Designing a nanobody against the RelE toxin

A tyrosine projects from a helix of the addiction module toxin RelE from Paenibacillus, the target here, at a site that also includes a second helix and a strand. All structures and binding changes below are computational predictions, not experimental observations.

Target sequence: MFKVIVYEDDQGYSPFEKFYNELDEKARTDKSARGLIKKLNYCIGILSEGGTRAGEKFTKHIQGKLWELRPDDHRVFFFLWNGNHIVLLHSFRKETKKTPKAEIEKAQRELEDWVSRHGH

Starting nanobody: EVQLVESGGGLVQAGGSLRLSCAASGFTFKYDQMGWYRQAPGKQRVVVASINRNGGTEYPDSVKGRFTISRDNAKNTVYLQMNSLKPEDTAVYYCAKFTLRGRLFEFHWGQGTQVTVSS

Predicted complex (target, then binder):
Amino acid sequence: MFKVIVYEDDQGYSPFEKFYNELDEKARTDKSARGLIKKLNYCIGILSEGGTRAGEKFTKHIQGKLWELRPDDHRVFFFLWNGNHIVLLHSFRKETKKTPKAEIEKAQRELEDWVSRHGH
Amino acid sequence: EVQLVESGGGLVQAGGSLRLSCAASGFTFKYDQMGWYRQAPGKQRVVVASINRNGGTEYPDSVKGRFTISRDNAKNTVYLQMNSLKPEDTAVYYCAKFTLRGRLFEFHWGQGTQVTVSS
Repeated sequence: MFKVIVYEDDQGYSPFEKFYNELDEKARTDKSARGLIKKLNYCIGILSEGGTRAGEKFTKHIQGKLWELRPDDHRVFFFLWNGNHIVLLHSFRKETKKTPKAEIEKAQRELEDWVSRHGH
Repeated sequence: EVQLVESGGGLVQAGGSLRLSCAASGFTFKYDQMGWYRQAPGKQRVVVASINRNGGTEYPDSVKGRFTISRDNAKNTVYLQMNSLKPEDTAVYYCAKFTLRGRLFEFHWGQGTQVTVSS
């Protein structure tokens, strides 16, 4: 079973935590946000049980250690860390079939920042 | 201490119905996201219903139209009504609470209740 944790930078800022909390608050009144938070929670539950073995419906390998989680029309970058952890990096709304290069580069920088400060 | 206790599982014929209950304690129930998950032998645990704190529900296609999650905040209880049951619905069913606490996603699970659908 994997521990799912959320990336933060050296100043304590977490893009995913901000996104998640804003989404959860919006879900009080917005059906689209309510649908997304439910799918996101489902996908995170699957990650906690099986990691990247969840299959292409839920996860996709991007490059190196970088993976994406696929809740509806959103993507959440993550990577496996420290043997039994999953680190969620940031999310974006996918407008096309192809993940934008800029989002991948941002996620790669977040991954490298985490590893430089925590090892592995 | 968070506690989730499932009940209502059993053996049922294909096409039949079953209602699961989950009694919750140790947290402020009305503010949490709740769900039902199932795990068949040798398979991954998967969600079959979820309900947000304001009553919004989600279902995977495999059970949509057959399963209904509901909550009763006065009784701190979540339910799963399962209709038109099929042998592939056979699994251990788990009630779950799901919370981001700080920078850690915390899952709390019940012990599960067995549902067996015979052909």

Numbering runs sequentially along each chain rather than by an antibody scheme. Every replacement is made in the binder, and each trial is compared with the working design, the best so far.

Problem: Leu104, in the binder's CDR3 loop, only brushes target strand residues Lys3, Val4 and Ile5. How does tyrosine in place of Leu104 fare?

Solution: Predicted binding is reduced, so leucine stays. Tyrosine rests against target Ile5, but binder Phe98 loses contact with target Ile44. The ring may be too bulky to sit here without disturbing the loop.

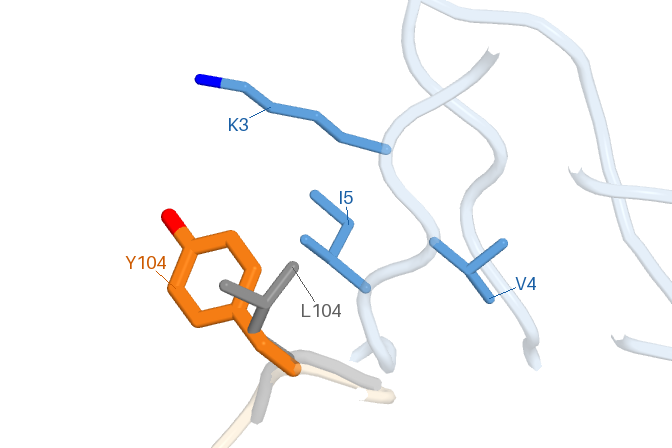
Tyrosine (orange) in place of Leu104 (gray), with target Lys3, Val4 and Ile5 (blue). The close-ups each come from a single predicted structure, whose polar contacts are dashed; the text goes by what most predictions agree on, which may be fewer bonds.

Problem: Gly56 in CDR2 lies at the fringe of target Arg34 and Lys38. What does aspartate in place of Gly56 do?

Solution: It is predicted to be very damaging and is dropped. Aspartate meets both residues and forms a salt bridge with Arg34, so the contacts do not explain the loss. Perhaps the loop needs glycine's backbone freedom.

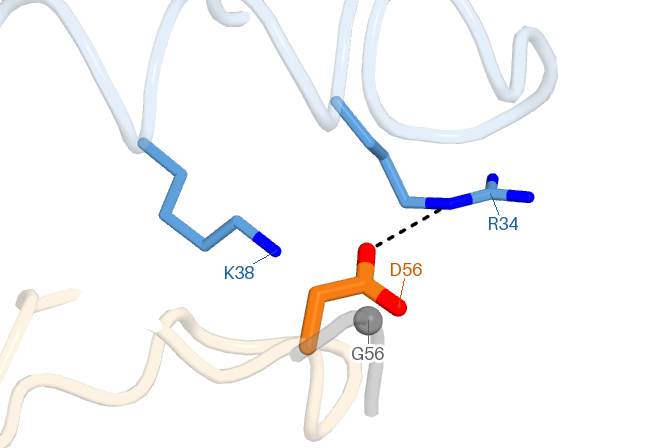
Aspartate in place of Gly56, with target Arg34 and Lys38.

Problem: Glu58 in CDR2 lies against target Gly35 and Lys38. What follows from arginine in place of Glu58?

Solution: The variant comes out far behind in the prediction, and glutamate remains. The model finds no reliable pose, so new contacts are unknown. Repulsion from the lysines of this target helix is a plausible cause.

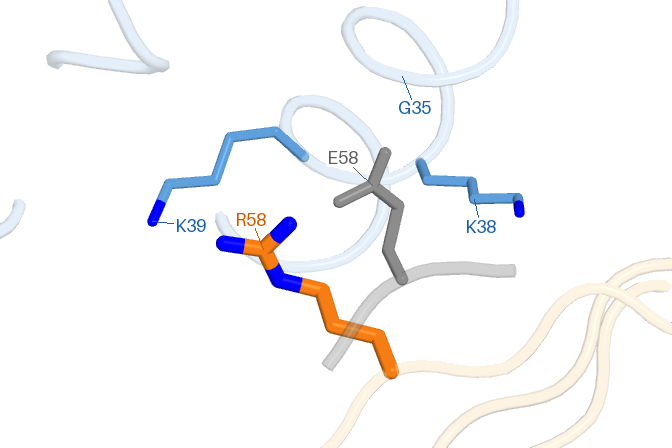
Arginine in place of Glu58, with target Gly35, Lys38 and Lys39.

Problem: Leu104 makes only glancing contact with the target strand. What about valine in place of Leu104?

Solution: Predicted binding is improved, and Val104 enters the working design. It settles against target Ile5, while binder Gln33 gains packing with target Asn41. Tyrosine also reaches Ile5, so the benefit probably lies in valine's compact, beta-branched shape, which suits an extended backbone.

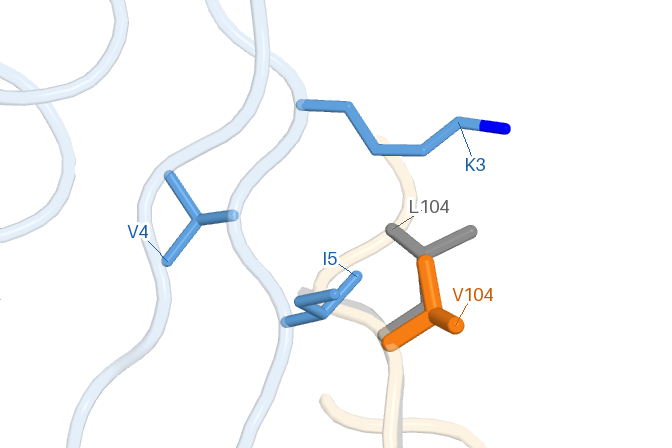
Valine in place of Leu104, with target Lys3, Val4 and Ile5.

Problem: Phe107 in CDR3 rests on target Ser48. What is the effect of asparagine in place of Phe107?

Solution: It is predicted to be damaging, so phenylalanine stays. Asparagine hardly reaches target Met1, Phe2 and Ser48, and binder Asn52 loses contacts with target Lys38 and Asn41. A small polar group likely covers this surface less well than a ring.

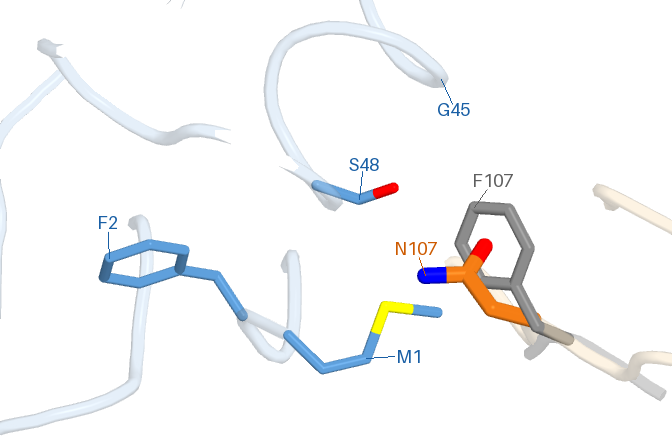
Asparagine in place of Phe107, with target Met1, Phe2, Gly45 and Ser48.

Problem: Arg53 in CDR2 forms a salt bridge with target Asp24, near the like charge of target Arg28. Leu100 in CDR3 leans on target Tyr20. How do lysine in place of Arg53 and valine in place of Leu100 fare together?

Solution: Predicted binding is greatly reduced, and neither is kept. The salt bridge and the Tyr20 contact survive, but other CDR2 contacts go, including the bridge from Glu58 to target Lys39. Exact reach may matter, though either replacement could be responsible.

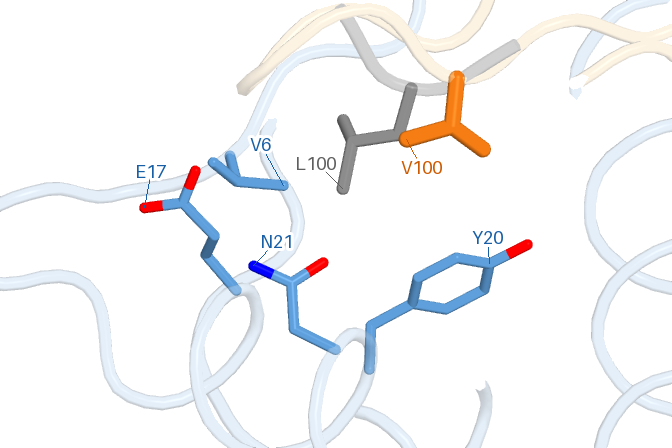
Valine in place of Leu100, with target Val6, Glu17, Tyr20 and Asn21.

Problem: Phe105 in CDR3 pairs its backbone with target Val4 and nestles among target Val4, Val6, Phe16, Tyr20, Ile44 and Leu88. What happens with leucine in place of Phe105?

Solution: It falls far behind in the prediction and is discarded. The backbone hydrogen bond holds, but leucine packs only against Val4 and Ile44, and the binder shifts. This hydrophobic pocket appears to need the whole aromatic ring.

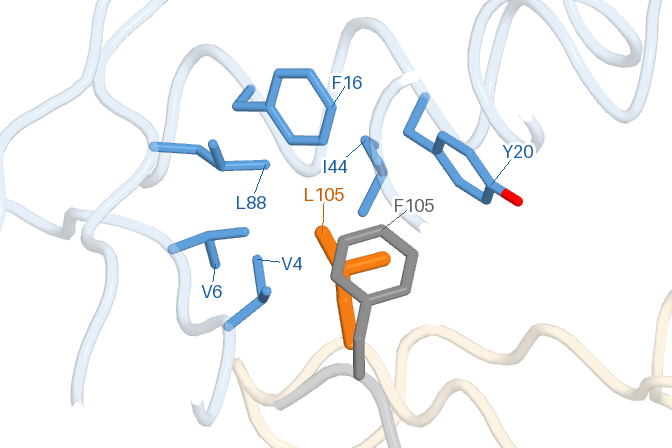
Leucine in place of Phe105, with target Val4, Val6, Phe16, Tyr20, Ile44 and Leu88.

Problem: Gln33 in CDR1 lies against target Asn41 and hydrogen-bonds to it. How does asparagine in place of Gln33 compare?

Solution: It comes out ahead in the prediction, and Asn33 joins the working design. It only grazes target Tyr20 and Asn41, while binder Glu58 gains a salt bridge with target Lys38. The shorter amide may let neighbouring residues seat better.

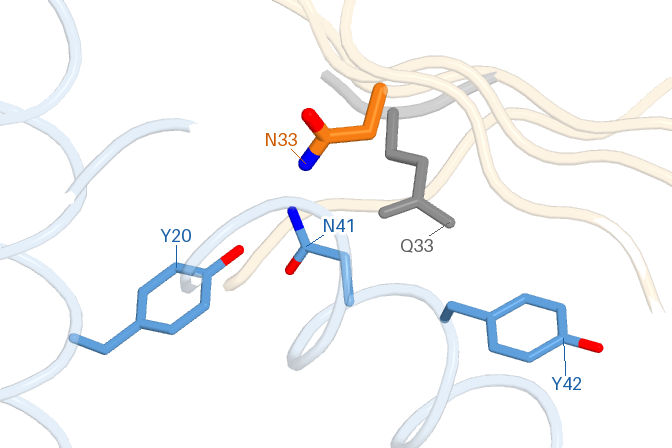
Asparagine in place of Gln33, with target Tyr20, Asn41 and Tyr42.

Problem: Arg103 in CDR3 pairs its backbone with target Val6. It also forms salt bridges with target Glu8 and Glu17, touches Ser14 and hydrogen-bonds to the Gly12 backbone. What does leucine in place of Arg103 do?

Solution: Predicted binding is essentially unchanged, and arginine stays. Leucine keeps the backbone bond and lies against target Val6, Glu8 and Glu17. Nonpolar packing may offset the lost salt bridges, which are often worth little when exposed to water.

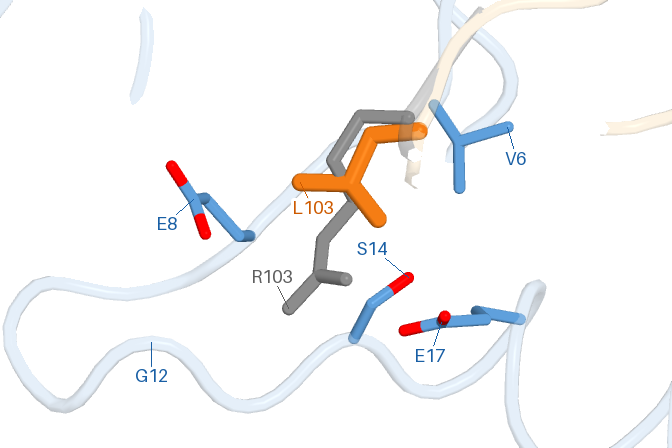
Leucine in place of Arg103, with target Val6, Glu8, Gly12, Ser14 and Glu17.

Problem: Leu100 sits against target Tyr20. What is the result of isoleucine in place of Leu100?

Solution: The replacement is predicted to be very damaging and is rejected. Isoleucine still touches Tyr20, so the contacts offer no explanation. Branching next to the backbone, which valine shares, may fit poorly here.

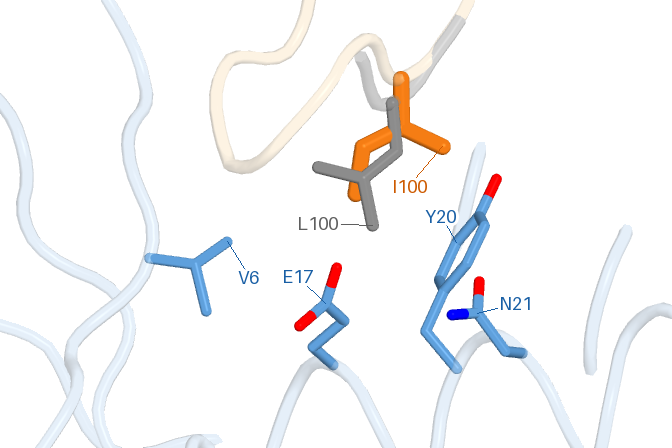
Isoleucine in place of Leu100, with target Val6, Glu17, Tyr20 and Asn21.

Problem: Thr57 in CDR2 scarcely meets target Lys38, and Phe107 covers target Ser48. What about glutamate in place of Thr57 with glutamine in place of Phe107?

Solution: Predicted binding is reduced, and the working design stands. Glutamate remains marginal to Lys38, while glutamine hydrogen-bonds to Ser48. That bond may not repay the lost ring packing, although the two effects cannot be separated.

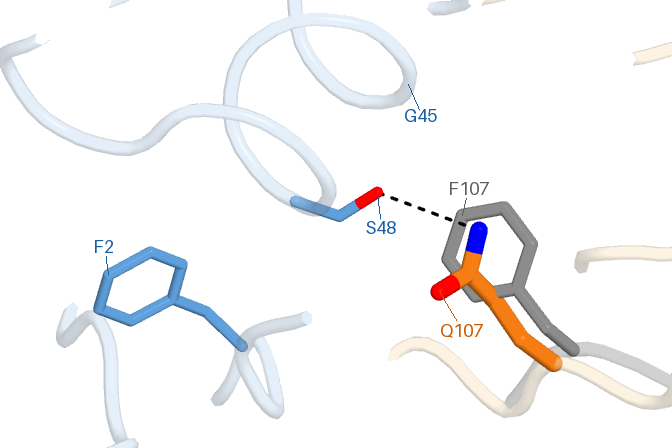
Glutamine in place of Phe107, with target Phe2, Gly45 and Ser48.

Problem: Asn52 in CDR2 touches target Lys38 and hydrogen-bonds to target Asn41 and the Ile37 backbone. Phe98 in CDR3 also rests on Asn41. How do threonine in place of Asn52 and methionine in place of Phe98 fare?

Solution: Predicted binding is greatly improved, and both enter the working design. Threonine fits against target Ile37 and Lys38, methionine reaches target Asn41 and Ile44, and binder framework residue Arg45 gains a salt bridge with target Glu49. A compact side chain and a flexible one may follow the helix more closely, but neither can be credited alone.

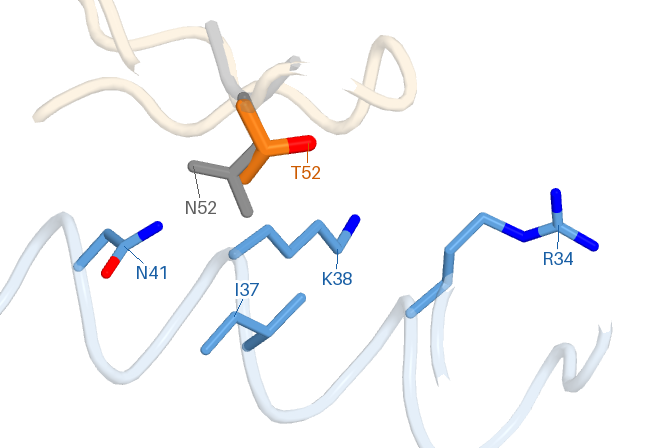
Threonine in place of Asn52, with target Arg34, Ile37, Lys38 and Asn41.

Problem: Gly102 in CDR3 skims target Glu17, and Phe107 now covers target Gly45 and Ser48. What follows from phenylalanine in place of Gly102 and leucine in place of Phe107?

Solution: The pair comes out behind in the prediction and is dropped. The new ring still only skims Glu17, leucine makes faint contact with target Met1 and Ser48, and binder Arg45 loses its salt bridge. Poorer coverage of the helix may contribute, as may the loss of glycine.

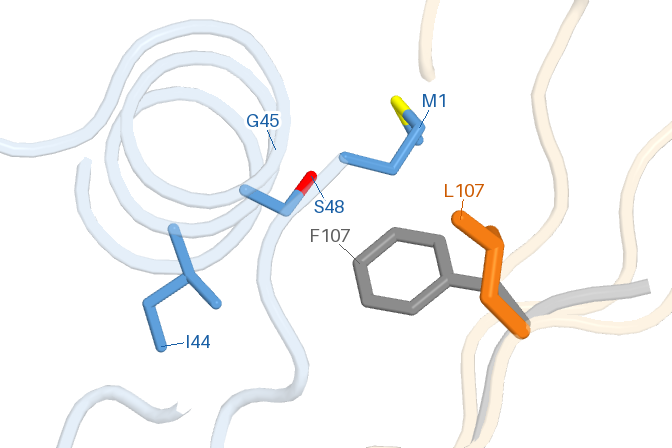
Leucine in place of Phe107, with target Met1, Ile44, Gly45 and Ser48.

Problem: Arg103 still bridges target Glu8 and Glu17. With Thr52 and Met98 now in the binder, what does leucine in place of Arg103 do?

Solution: It is again predicted to be tolerated, without gain, so arginine remains. Leucine holds the backbone bond to target Val6 and packs as before. This suggests that the position does not require a positive charge.

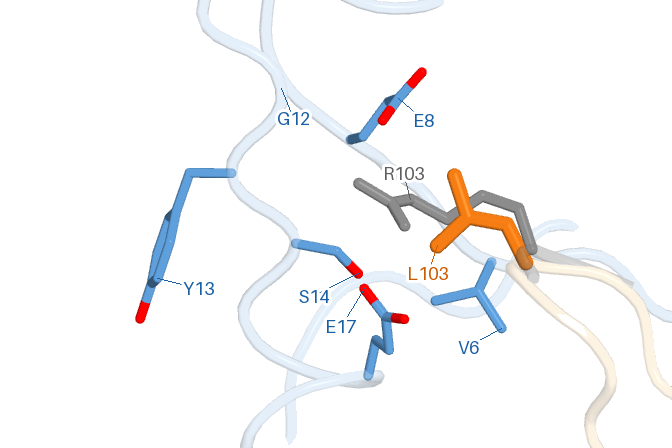
Leucine in place of Arg103, with target Val6, Glu8, Tyr13, Ser14 and Glu17.

Problem: Glu58 now forms salt bridges with target Lys38 and Lys39 and touches target Tyr42, while Gly102 grazes target Glu17. How do aspartate in place of Glu58 and lysine in place of Gly102 compare?

Solution: Predicted binding is sharply reduced, and neither is adopted. The binder shifts, and aspartate keeps the Lys38 bridge and meets target Arg34 but loses Lys39 and Tyr42. The new lysine finds no lasting partner. The shorter acid may lack reach, though its effect is not isolated.

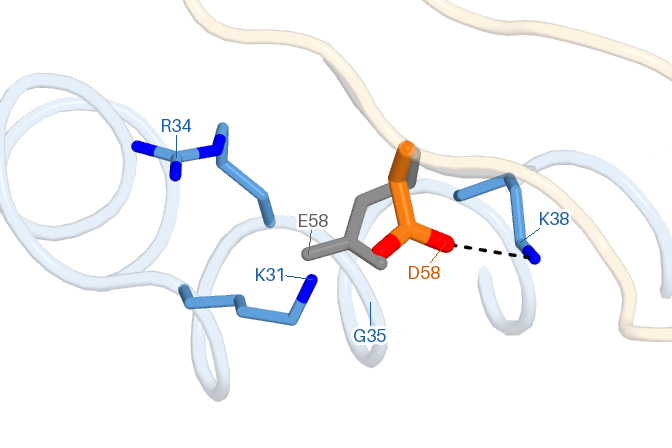
Aspartate in place of Glu58, with the old binder laid onto the new pose beside target Lys31, Arg34, Gly35 and Lys38.

Problem: Arg53 pairs with target Asp24, and Gly102 lies just within reach of target Glu17. What happens with leucine in place of Arg53 and serine in place of Gly102?

Solution: Together they are predicted to be highly damaging and are set aside. Leucine hardly contacts Asp24, serine has no stable target contact, and binder Arg45 and Glu58 each lose a salt bridge. Removing the charge opposite Asp24 is a likely cost, but serine may share the blame.

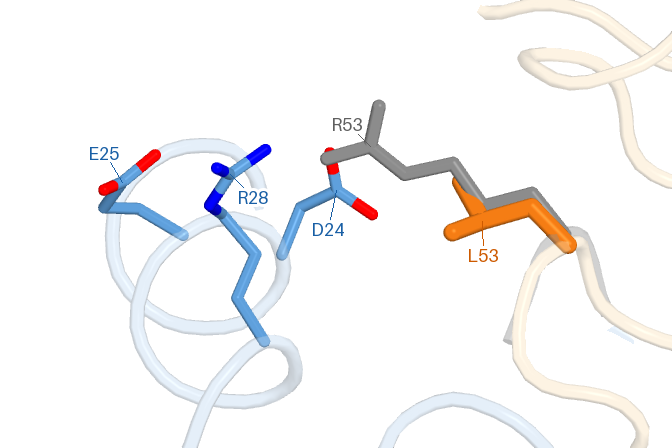
Leucine in place of Arg53, with target Asp24, Glu25 and Arg28.

Problem: The side chain of Arg103 reaches target Glu8, Gly12, Ser14 and Glu17. What is the effect of tryptophan in place of Arg103?

Solution: It ends up far behind in the prediction, so arginine stays. The backbone bond to target Val6 persists, but the ring lies on target Ile5 instead, and binder Arg45 loses target Glu49. Unlike arginine and leucine, tryptophan seems too bulky to settle beside Glu8 and Glu17.

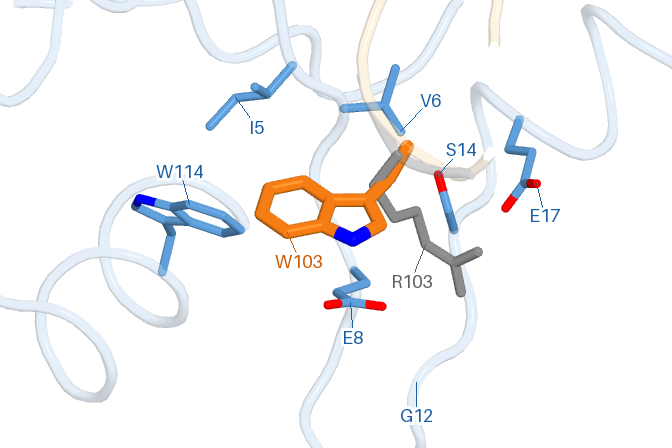
Tryptophan in place of Arg103, with target Ile5, Val6, Glu8, Glu17 and Trp114.

Problem: Asn54 in CDR2 lightly touches target Asp24, Ala27, Arg28 and Arg34, while Phe105 fills the hydrophobic pocket. How do histidine in place of Asn54 and isoleucine in place of Phe105 fare?

Solution: Predicted binding is reduced, and both are dropped. Histidine hydrogen-bonds to Asp24 and packs against Ala27, Arg28 and Arg34. Isoleucine keeps the backbone bond but, like leucine, packs only against target Val4 and Ile44. An underfilled pocket probably outweighs anything histidine adds, although histidine is untested alone.

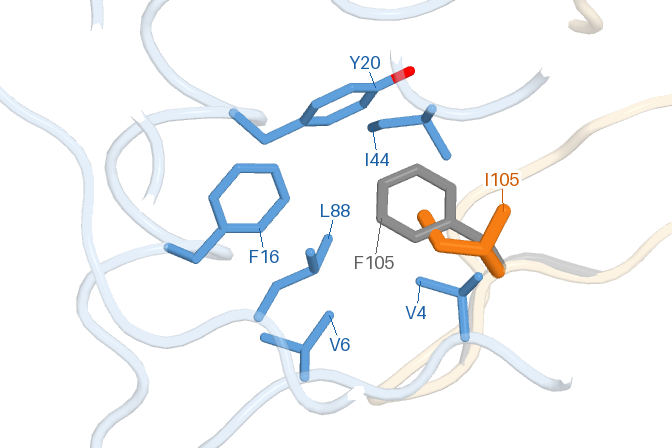
Isoleucine in place of Phe105, with target Val4, Val6, Phe16, Tyr20, Ile44 and Leu88.

Problem: Arg53 holds its salt bridge with target Asp24, and Gly102 brushes target Glu17. What comes of tyrosine in place of Arg53 and glutamine in place of Gly102?

Solution: Predicted binding is greatly reduced, leaving the working design as it is. Tyrosine trades the salt bridge for a hydrogen bond to the Asp24 backbone, and glutamine finds no consistent partner. The lost charge, the lost glycine or both may account for this.

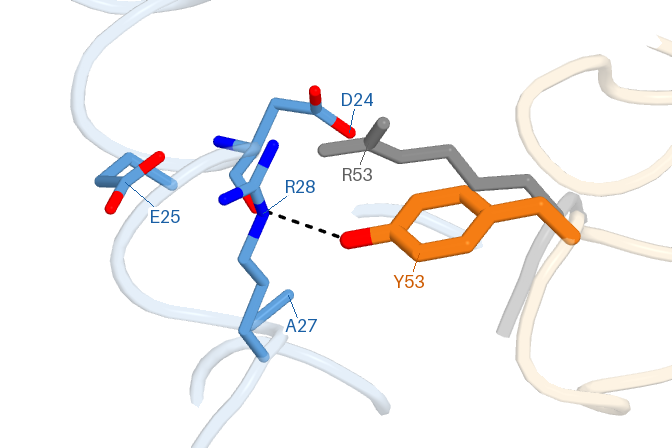
Tyrosine in place of Arg53, with target Asp24, Glu25, Ala27 and Arg28.

The best design overall carries asparagine in place of Gln33, threonine in place of Asn52, methionine in place of Phe98 and valine in place of Leu104. It comes out far ahead of the start in the prediction, with a confidently modelled interface.

Final sequence: EVQLVESGGGLVQAGGSLRLSCAASGFTFKYDNMGWYRQAPGKQRVVVASITRNGGTEYPDSVKGRFTISRDNAKNTVYLQMNSLKPEDTAVYYCAKMTLRGRVFEFHWGQGTQVTVSS

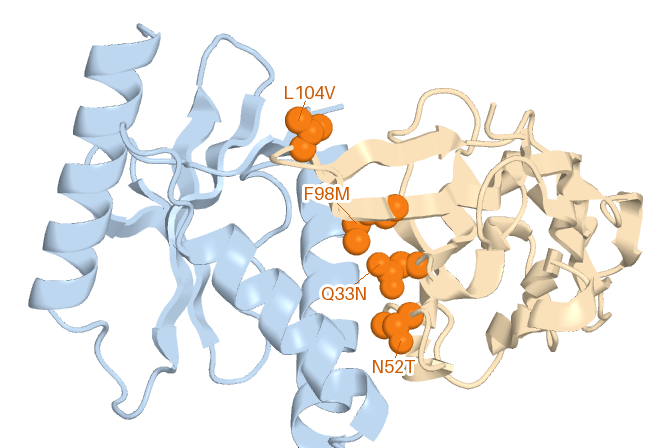
The final complex, with the target pale blue, the binder pale orange and side chains that differ from the start as orange spheres.

For this target, the predictions favour a CDR3 whose backbone pairs with target Val4 and Val6, with phenylalanine at binder position 105 filling the pocket beside target Tyr20. Around it they favour compact valine at 104, leucine at 100 against that tyrosine, and phenylalanine at 107 over target Gly45 and Ser48. Binder position 103 accepts arginine or leucine.

Along the helices, they favour the short Asn33 near target Asn41, and Thr52 together with Met98 against target Ile37, Lys38, Asn41 and Ile44. Charges are best matched, with binder Glu58 facing target Lys38 and Lys39 and binder Arg53 facing target Asp24, although Arg53 is never replaced alone. The unaltered framework adds contacts with target Tyr42, Ile46, Glu49 and Lys57.

In the binder, the predictions disfavour aliphatic residues at 105, isoleucine at 100, tryptophan at 103, tyrosine at 104, arginine at 58 and aspartate at 56. Every variant lacking Gly102 also falls behind, though each carries a second replacement. Overall, predicted binding seems to depend more on side chain length and shape than on adding polar bonds.